Side-chain substitutions in a minibinder against a Cytophagales carboxypeptidase family protein

The surface covered by the binder on its target, a carboxypeptidase family protein from Cytophagales, consisted largely of loops, with a few short stretches of strand. One loop offered exposed backbone for hydrogen bonding, together with leucine and phenylalanine side chains. All structures and outcomes described here were computed, and measurements in the laboratory might tell a different story.

Target sequence: MSKRNTHNALAFLLSFVLGTFIACKPSQGQKQPQGICGTVIFKSGNHMPGPGRPQPKGQPVAREVLIYELTQIGQTQTTDDGFYSKVNTRLIKKVQSDQDGQFCVDLAPGTYSVFVQEEKGLYANLFDSQNHIFPVTVEKNRQSTITFEITYQAVY

Starting binder, 63 residues: MEEEYILENMTIEEMIEFLKKNKDVKKVYFKFKNGRKVIYYEGFFMFKGPEDPKKFLKIVKKQ

The two are predicted to dock like this:
């Protein structure tokens, strides 16, 4: 328990990673030590309970993930249905999530905004009280882990 | 400890007042009078449907 224990609010959610904290944790070689890793989940209307298989809570998807400088909503143009047609801050990196929805990207320390490319434009549905779009802070020598949910097509 | 509230027929100002009075709440589902749905979770707002967030966020930022 240290002062730098990164119980930062953004990363507290999905660390139910089984088996991630084996004691003496030498780098497993897969994770980036500084940047953002995450999982992109698309929630769609396939909620019919079949025998078996489809996850009712959404599925991991491959998507292009775009990392911008920290962006407030006023630095963008939006469509009436919640997509971004223009983001006026600087694009830092693009990365592709895989079939399991997973991605990692190395980044310098700082705070960034995360978007995903959809057919109608860039998408992000999470905001803080300062109007920042999906803000994620990267600390020195630490990995920030997020879950990015795409929810505009979930049917109830 | 209640971790989850559902409040309906809300205005944005009523949402703000609720959150000010209930600082320990972690998660609230807000349904607004215009039909929009927003989930509040520990300082963040997640929009569930198509909506223009600019008016909403402007009002929230003034607080």
């Amino acid at each position: 328990m240290s002062k730098r224990n990164t119980h930062n609010a953004l990363a507290f959610l999905l660390s139910f990673v089984l088996g991630t904290f084996i004691a003496c944790k030498p780098s497993q070689g897969q994770k980036q030590p500084q940047g953002i890793c995450g999982t992109v989940i698309f929630k769609s209307g396939n909620h019919m309970p079949g025998p078996g298989r489809p996850q009712p809570k959404g599925q991991p998807v491959a998507r292009e993930v775009l990392i911008y400088e920290l962006t407030q909503i006023g630095q963008t143009q939006t469509t009436d249905d919640g997509f971004y047609s223009k983001v006026n801050t600087r694009l830092i990196k693009k990365v592709q999530s895989d079939q399991d929805g997973q991605f990692c990207v190395d980044l310098a320390p700082g705070t960034y905004s995360v978007f995903v490319q959809e057919e109608k434009g860039l998408y992000a549905n999470l905001f803080d009280s300062q109007n920042h779009i999906f803000p994620v802070t990267v600390e020195k020598n630490r990995q920030s882990t997020i879950t990015f949910e795409i929810t505009y097509q979930a049917v109830y | 400890m209640e971790e989850e509230y559902i409040l309906e027929n809300m205005t944005i100002e009523e949402m703000i007042e609720f959150l000010k009075k209930n600082k320990d709440v972690k998660k609230v589902y807000f349904k607004f009078k215009n039909g929009r749905k927003v989930i509040y979770y520990e300082g963040f707002f997640m929009f569930k449907g198509p909506e223009d967030p600019k008016k909403f966020l402007k009002i929230v930022k003034k607080q």

In the starting model, binder F45, in the fourth strand, and F47, in the following loop, formed backbone hydrogen bonds with target F127 and N125, respectively. Binder F44 and M46 lay against target L126. From the binder's second helix, P53, K54 and L57 met target I73, and K61 reached target N131. This design served as the first lead, and each trial was made from and compared with the current lead.

In trial 1, the substitution F44W weakened predicted binding. Binder F44 had rested against target L126, D128 and P135, whereas the tryptophan variant could not be placed reliably. The larger ring may have been too bulky for this patch, and phenylalanine was kept.

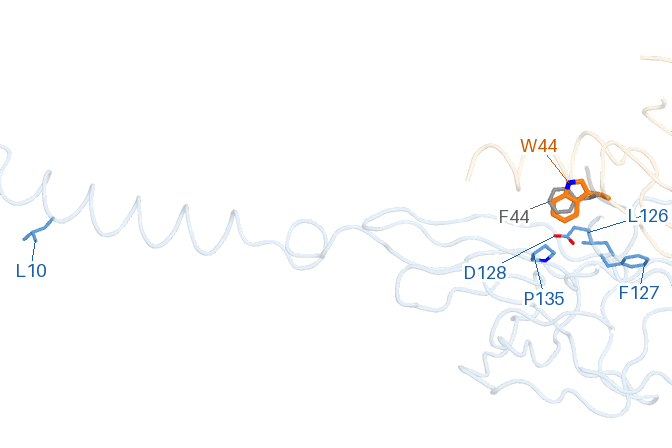
F44W with target L126, F127, D128 and P135, showing the old side chain in gray, the new one in orange and target residues in blue. The close-ups each come from a single predicted structure, whose polar contacts are dashed; a bond that most other predictions lack is treated as absent in the text.

Trial 2 introduced V60S in the second helix, and predicted binding was weaker. The valine had only grazed target S129, yet with serine the binder's position became uncertain. With so little direct contact at stake, a small polar residue may instead have impaired the helix or its packing within the binder. Valine stayed.

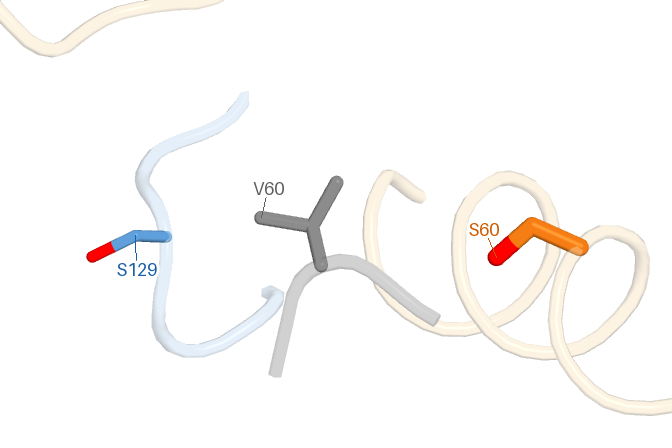
V60S near target S129, with the variant laid onto the earlier design's pose.

M46K, in trial 3, gave weaker predicted binding and was dropped. The methionine, in the fourth strand, had lain against target L126, and no dependable arrangement emerged for the lysine variant. Lysine is similarly long and flexible, but its charged tip probably suited the nonpolar leucine poorly.

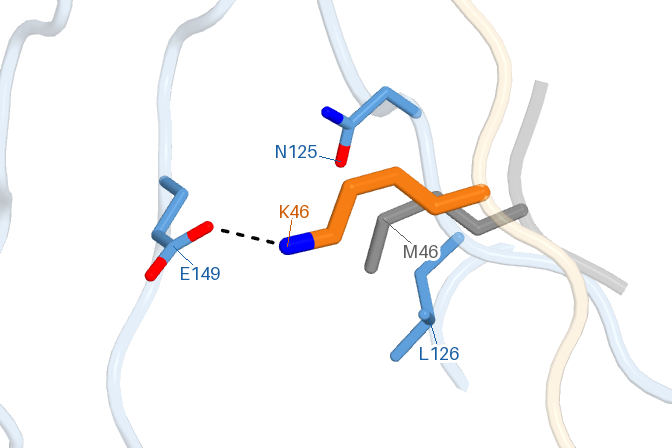
M46K with target N125, L126 and E149.

With F45N in trial 4, predicted binding was far weaker. Binder F45 had paired its backbone with target F127 and contacted target S129; the variant had no well-defined placement. Asparagine can make the same backbone bond, but it is polar and less favorable in strands, so it may have unsettled the segment that presented this bond. The starting design remained the current lead.

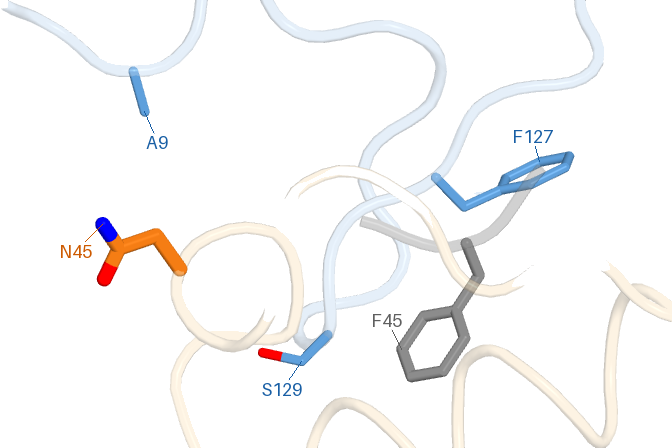
F45N near target F127 and S129, with the variant superimposed on the earlier design's pose.

Trial 5, P50T, left predicted binding about the same. The proline, in the loop after the fourth strand, had brushed target D80 and D81, while threonine made fuller contact with target D81 and Y152. The added contact brought no evident benefit, and the substitution was not kept.

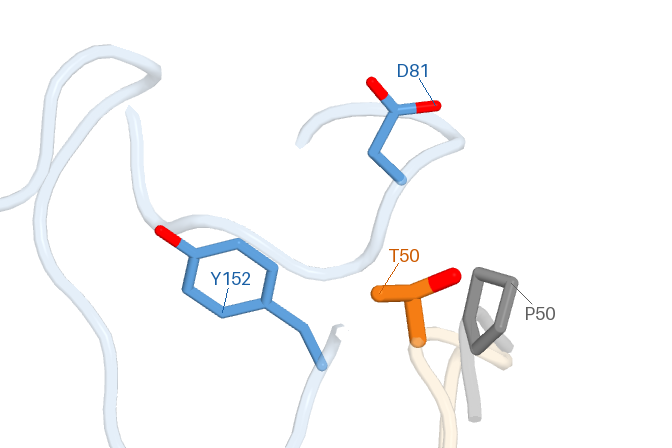
P50T with target D81 and Y152.

In trial 6, K48P strengthened predicted binding. The lysine, in the same binder loop, had made only marginal contact with target T151 and Y156. Proline lay against Y156, and its backbone formed a hydrogen bond to T151. Binder Y29 and I39 also came against target Y156, and binder M46 against target N125. Binder F47 lost a hydrogen bond to target N125 but kept its backbone pairing with that residue. Because proline restricts the backbone, it may have held the loop in a shape that let several side chains gather around the target tyrosine. The K48P variant became the current lead.

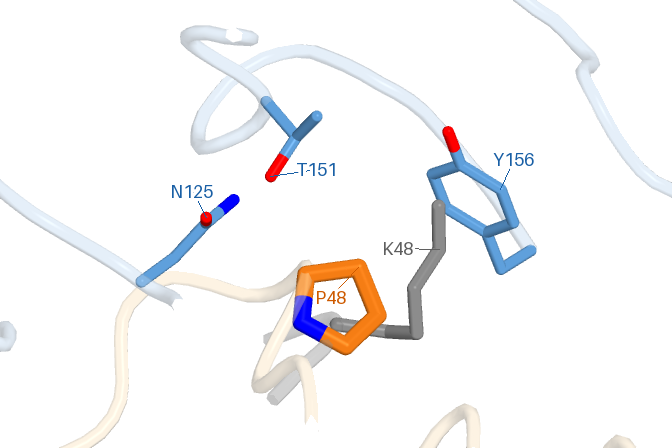
K48P with target N125, T151 and Y156.

Predicted binding was weaker after Y29A in trial 7. From the binder's second strand, the tyrosine had contacted target P49 and Y156, whereas alanine made no lasting contact. Aromatic rings pack well against proline and other aromatic rings, and a methyl group was probably too short to do the same. Tyrosine was retained.

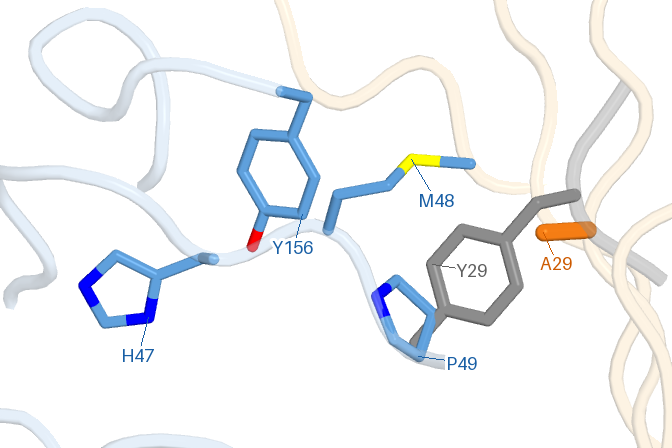
Y29A with target H47, M48, P49 and Y156.

Trial 8 tested F45V, and predicted binding was essentially unchanged. Valine preserved the backbone hydrogen bond with target F127 but gave up the contact with target S129, while binder P50 settled against target D81. Set beside the asparagine result, this suggested that a nonpolar, strand-favoring side chain sufficed and that the ring was dispensable. The current lead kept F45.

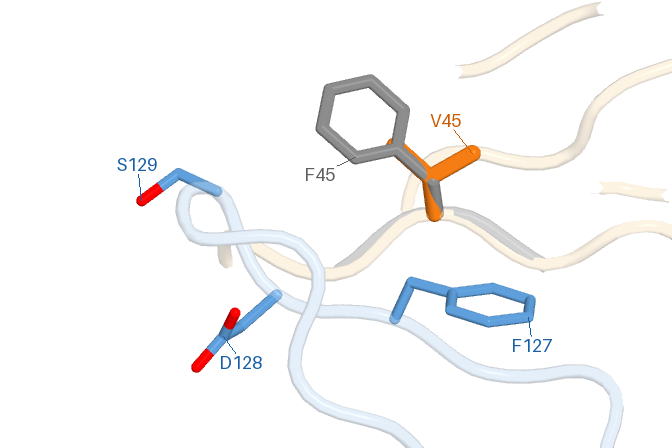
F45V with target F127, D128 and S129.

K37V, in trial 9, made predicted binding stronger. The lysine, in the binder's third strand, had both rested on target Y156 and hydrogen-bonded to its backbone. Valine kept the packing without the bond, and binder P48 gained contact with target T151. A compact, strand-favoring side chain may have been worth more here than a hydrogen bond that required a flexible lysine to hold still. K37V was carried forward with K48P.

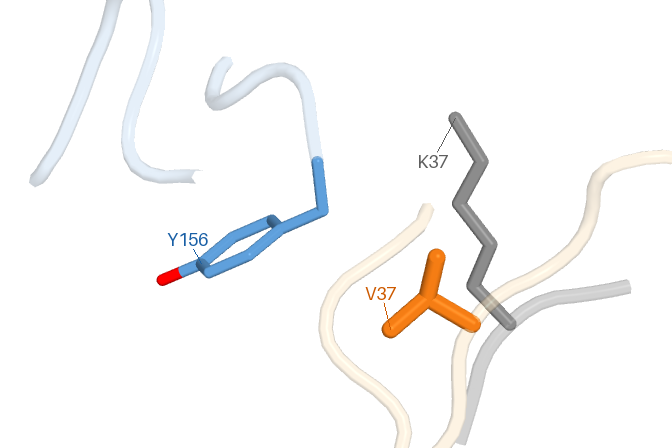
K37V with target Y156.

Trial 10 introduced V60L and yielded stronger predicted binding. Neither valine nor leucine maintained contact with the target in this background. Elsewhere, binder K61 gained contact with target N131, and binder D52 lost contact with target T79. These shifts did not clearly explain the result. Leucine favors helices more than valine does and offers more nonpolar surface, so better packing within the binder would fit both this outcome and that of serine. V60L joined K37V and K48P in the current lead.

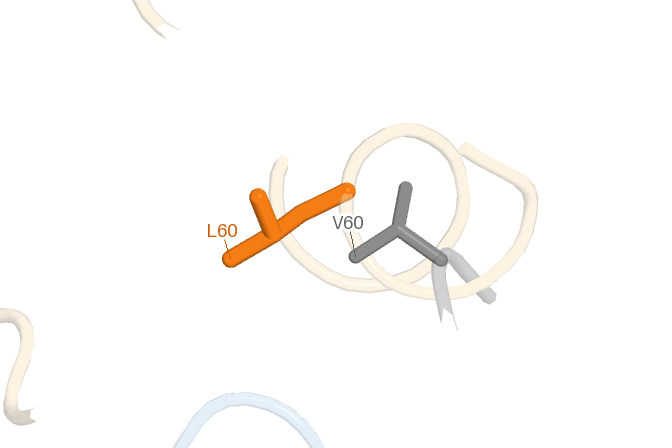
V60L with the old binder laid onto the new pose and no target residue close enough to be drawn.

In trial 11, F45Y made predicted binding far weaker and was rejected. Phenylalanine had supported the backbone pairing with target F127 and touched target S129, but the tyrosine variant could not be positioned with any certainty. Tyrosine differs only by a hydroxyl group. Since valine was tolerated and asparagine was not, a likely reading was that this site had no place for a polar group, with tyrosine's extra length perhaps adding crowding.

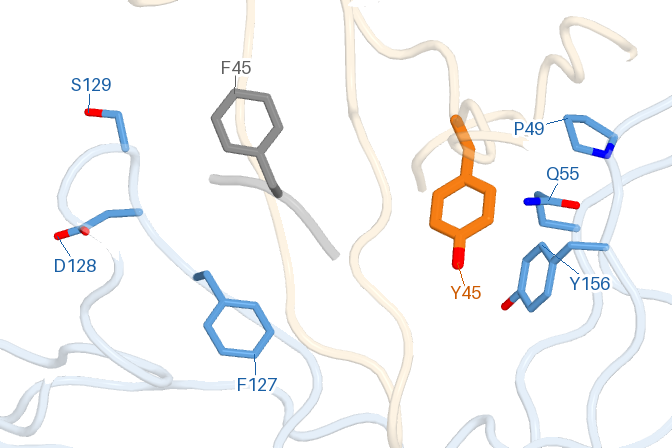
F45Y near target P49, Q55, F127, S129 and Y156, with the variant laid onto the earlier design's pose.

Much weaker predicted binding followed F47G in trial 12. Binder F47 had paired its backbone with target N125 and packed against target F127; glycine scarcely reached N125. Although binder F45 gained packing with target F127, binder P48 lost its hydrogen bond and packing with target T151, and binder D52 lost its hydrogen bond to target T78. The spread of these losses suggested that phenylalanine anchored the whole loop. It was kept.

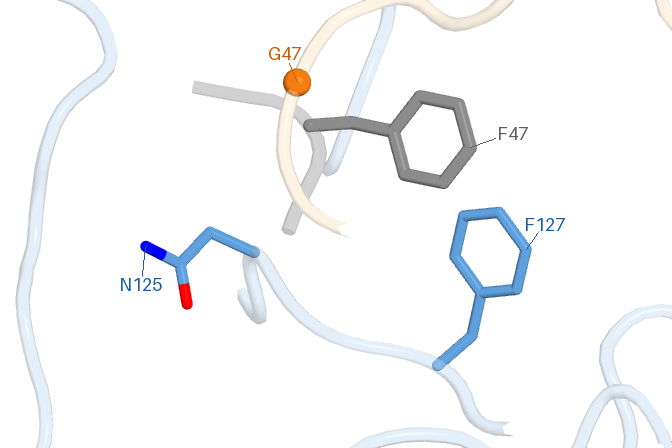
F47G with target N125 and F127.

I6K, in trial 13, had little effect on predicted binding and was not adopted. The isoleucine, in the binder's first strand, had rested on target P49. Lysine found no consistent partner, and binder K31 also lost its contact with target M48. Both contacts therefore appeared to contribute little.

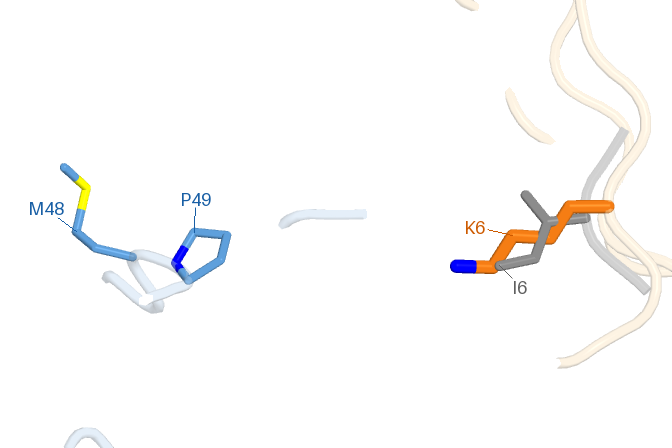
I6K with target M48 and P49.

Trial 14, E51L, weakened predicted binding. The loop glutamate had only skimmed target D80, D81 and G82, and leucine stayed in similarly light contact with the latter two. However, hydrogen bonds were lost from binder D52 to target T78 and from binder K54 to the backbone of target T76, as was the contact of binder K31 with target M48. A nonpolar residue at this probably exposed position may have shifted the loop and the start of the helix. Glutamate remained.

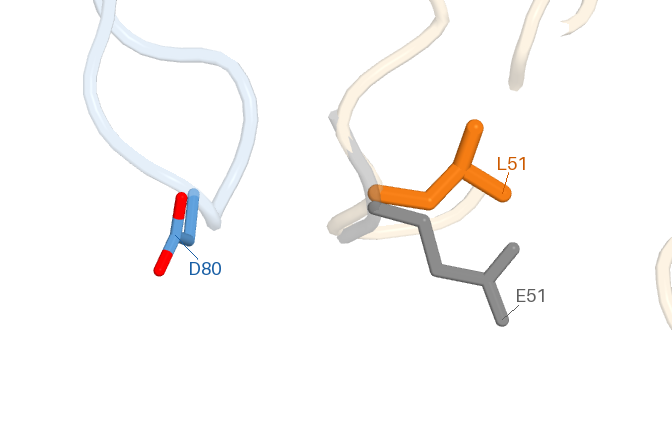
E51L near target D80, with the old binder laid onto the new pose.

With D52E in trial 15, predicted binding was far weaker. The aspartate, just before the binder's second helix, had hydrogen-bonded to target T78. It had also packed against target D80 and paired with its backbone, despite their like charges. Glutamate retained only a glancing contact with D80, and binder P48 no longer packed against target T151. Because the charge was unchanged, the extra methylene group probably spoiled a closely fitted geometry. The substitution was discarded.

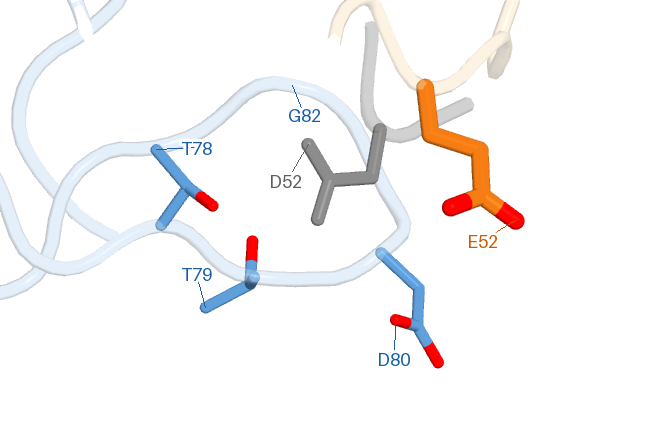
D52E with target T78, T79, D80 and G82.

In trial 16, P48G gave weaker predicted binding. Proline had contacted target T151 and Y156 and made a backbone hydrogen bond to T151, whereas glycine hardly met either. The backbones of binder F47 and G49 formed new hydrogen bonds with target T151, and binder I6 gained contact with target M48, but binder D52 lost its bond to target T78. Proline had thus outperformed both lysine and glycine, plausibly because its rigidity and ring packing mattered more than added hydrogen bonds. It was retained.

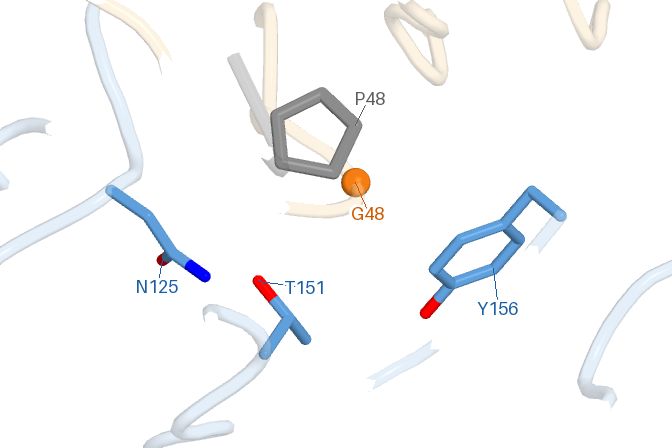
P48G with target N125, T151 and Y156.

The best design overall carried K37V, K48P and V60L. Its predicted binding was far stronger than that of the starting design, and its interface was modelled with confidence.

Final binder: MEEEYILENMTIEEMIEFLKKNKDVKKVYFKFKNGRVVIYYEGFFMFPGPEDPKKFLKILKKQ

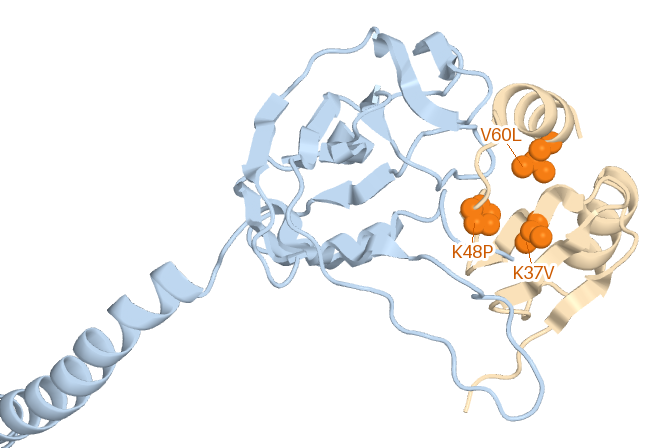
The whole final complex, with the target in pale blue, the binder in pale orange and the side chains that differ from the start as orange spheres.

Taken together, the predictions favored a binder that paired its backbone at positions 45 and 47 with target F127 and N125 and surrounded that pairing with nonpolar side chains. These were phenylalanine at binder positions 44 and 47, phenylalanine or valine at 45, and methionine at 46. Around target Y156, they favored tyrosine at binder position 29, a compact valine at 37 and a rigid proline at 48. Toward target T78 and D80, the preference was for a short aspartate at binder position 52, preceded by glutamate rather than leucine. Leucine at binder position 60 was preferred, probably as support for the helix whose untested P53, K54 and L57 covered target I73.

The changes that the predictions argued against in the binder were extra bulk at 44, polar groups at 45, lysine at 46, glycine at 47 or 48, a truncated side chain at 29, a longer acid at 52 and a small polar residue at 60.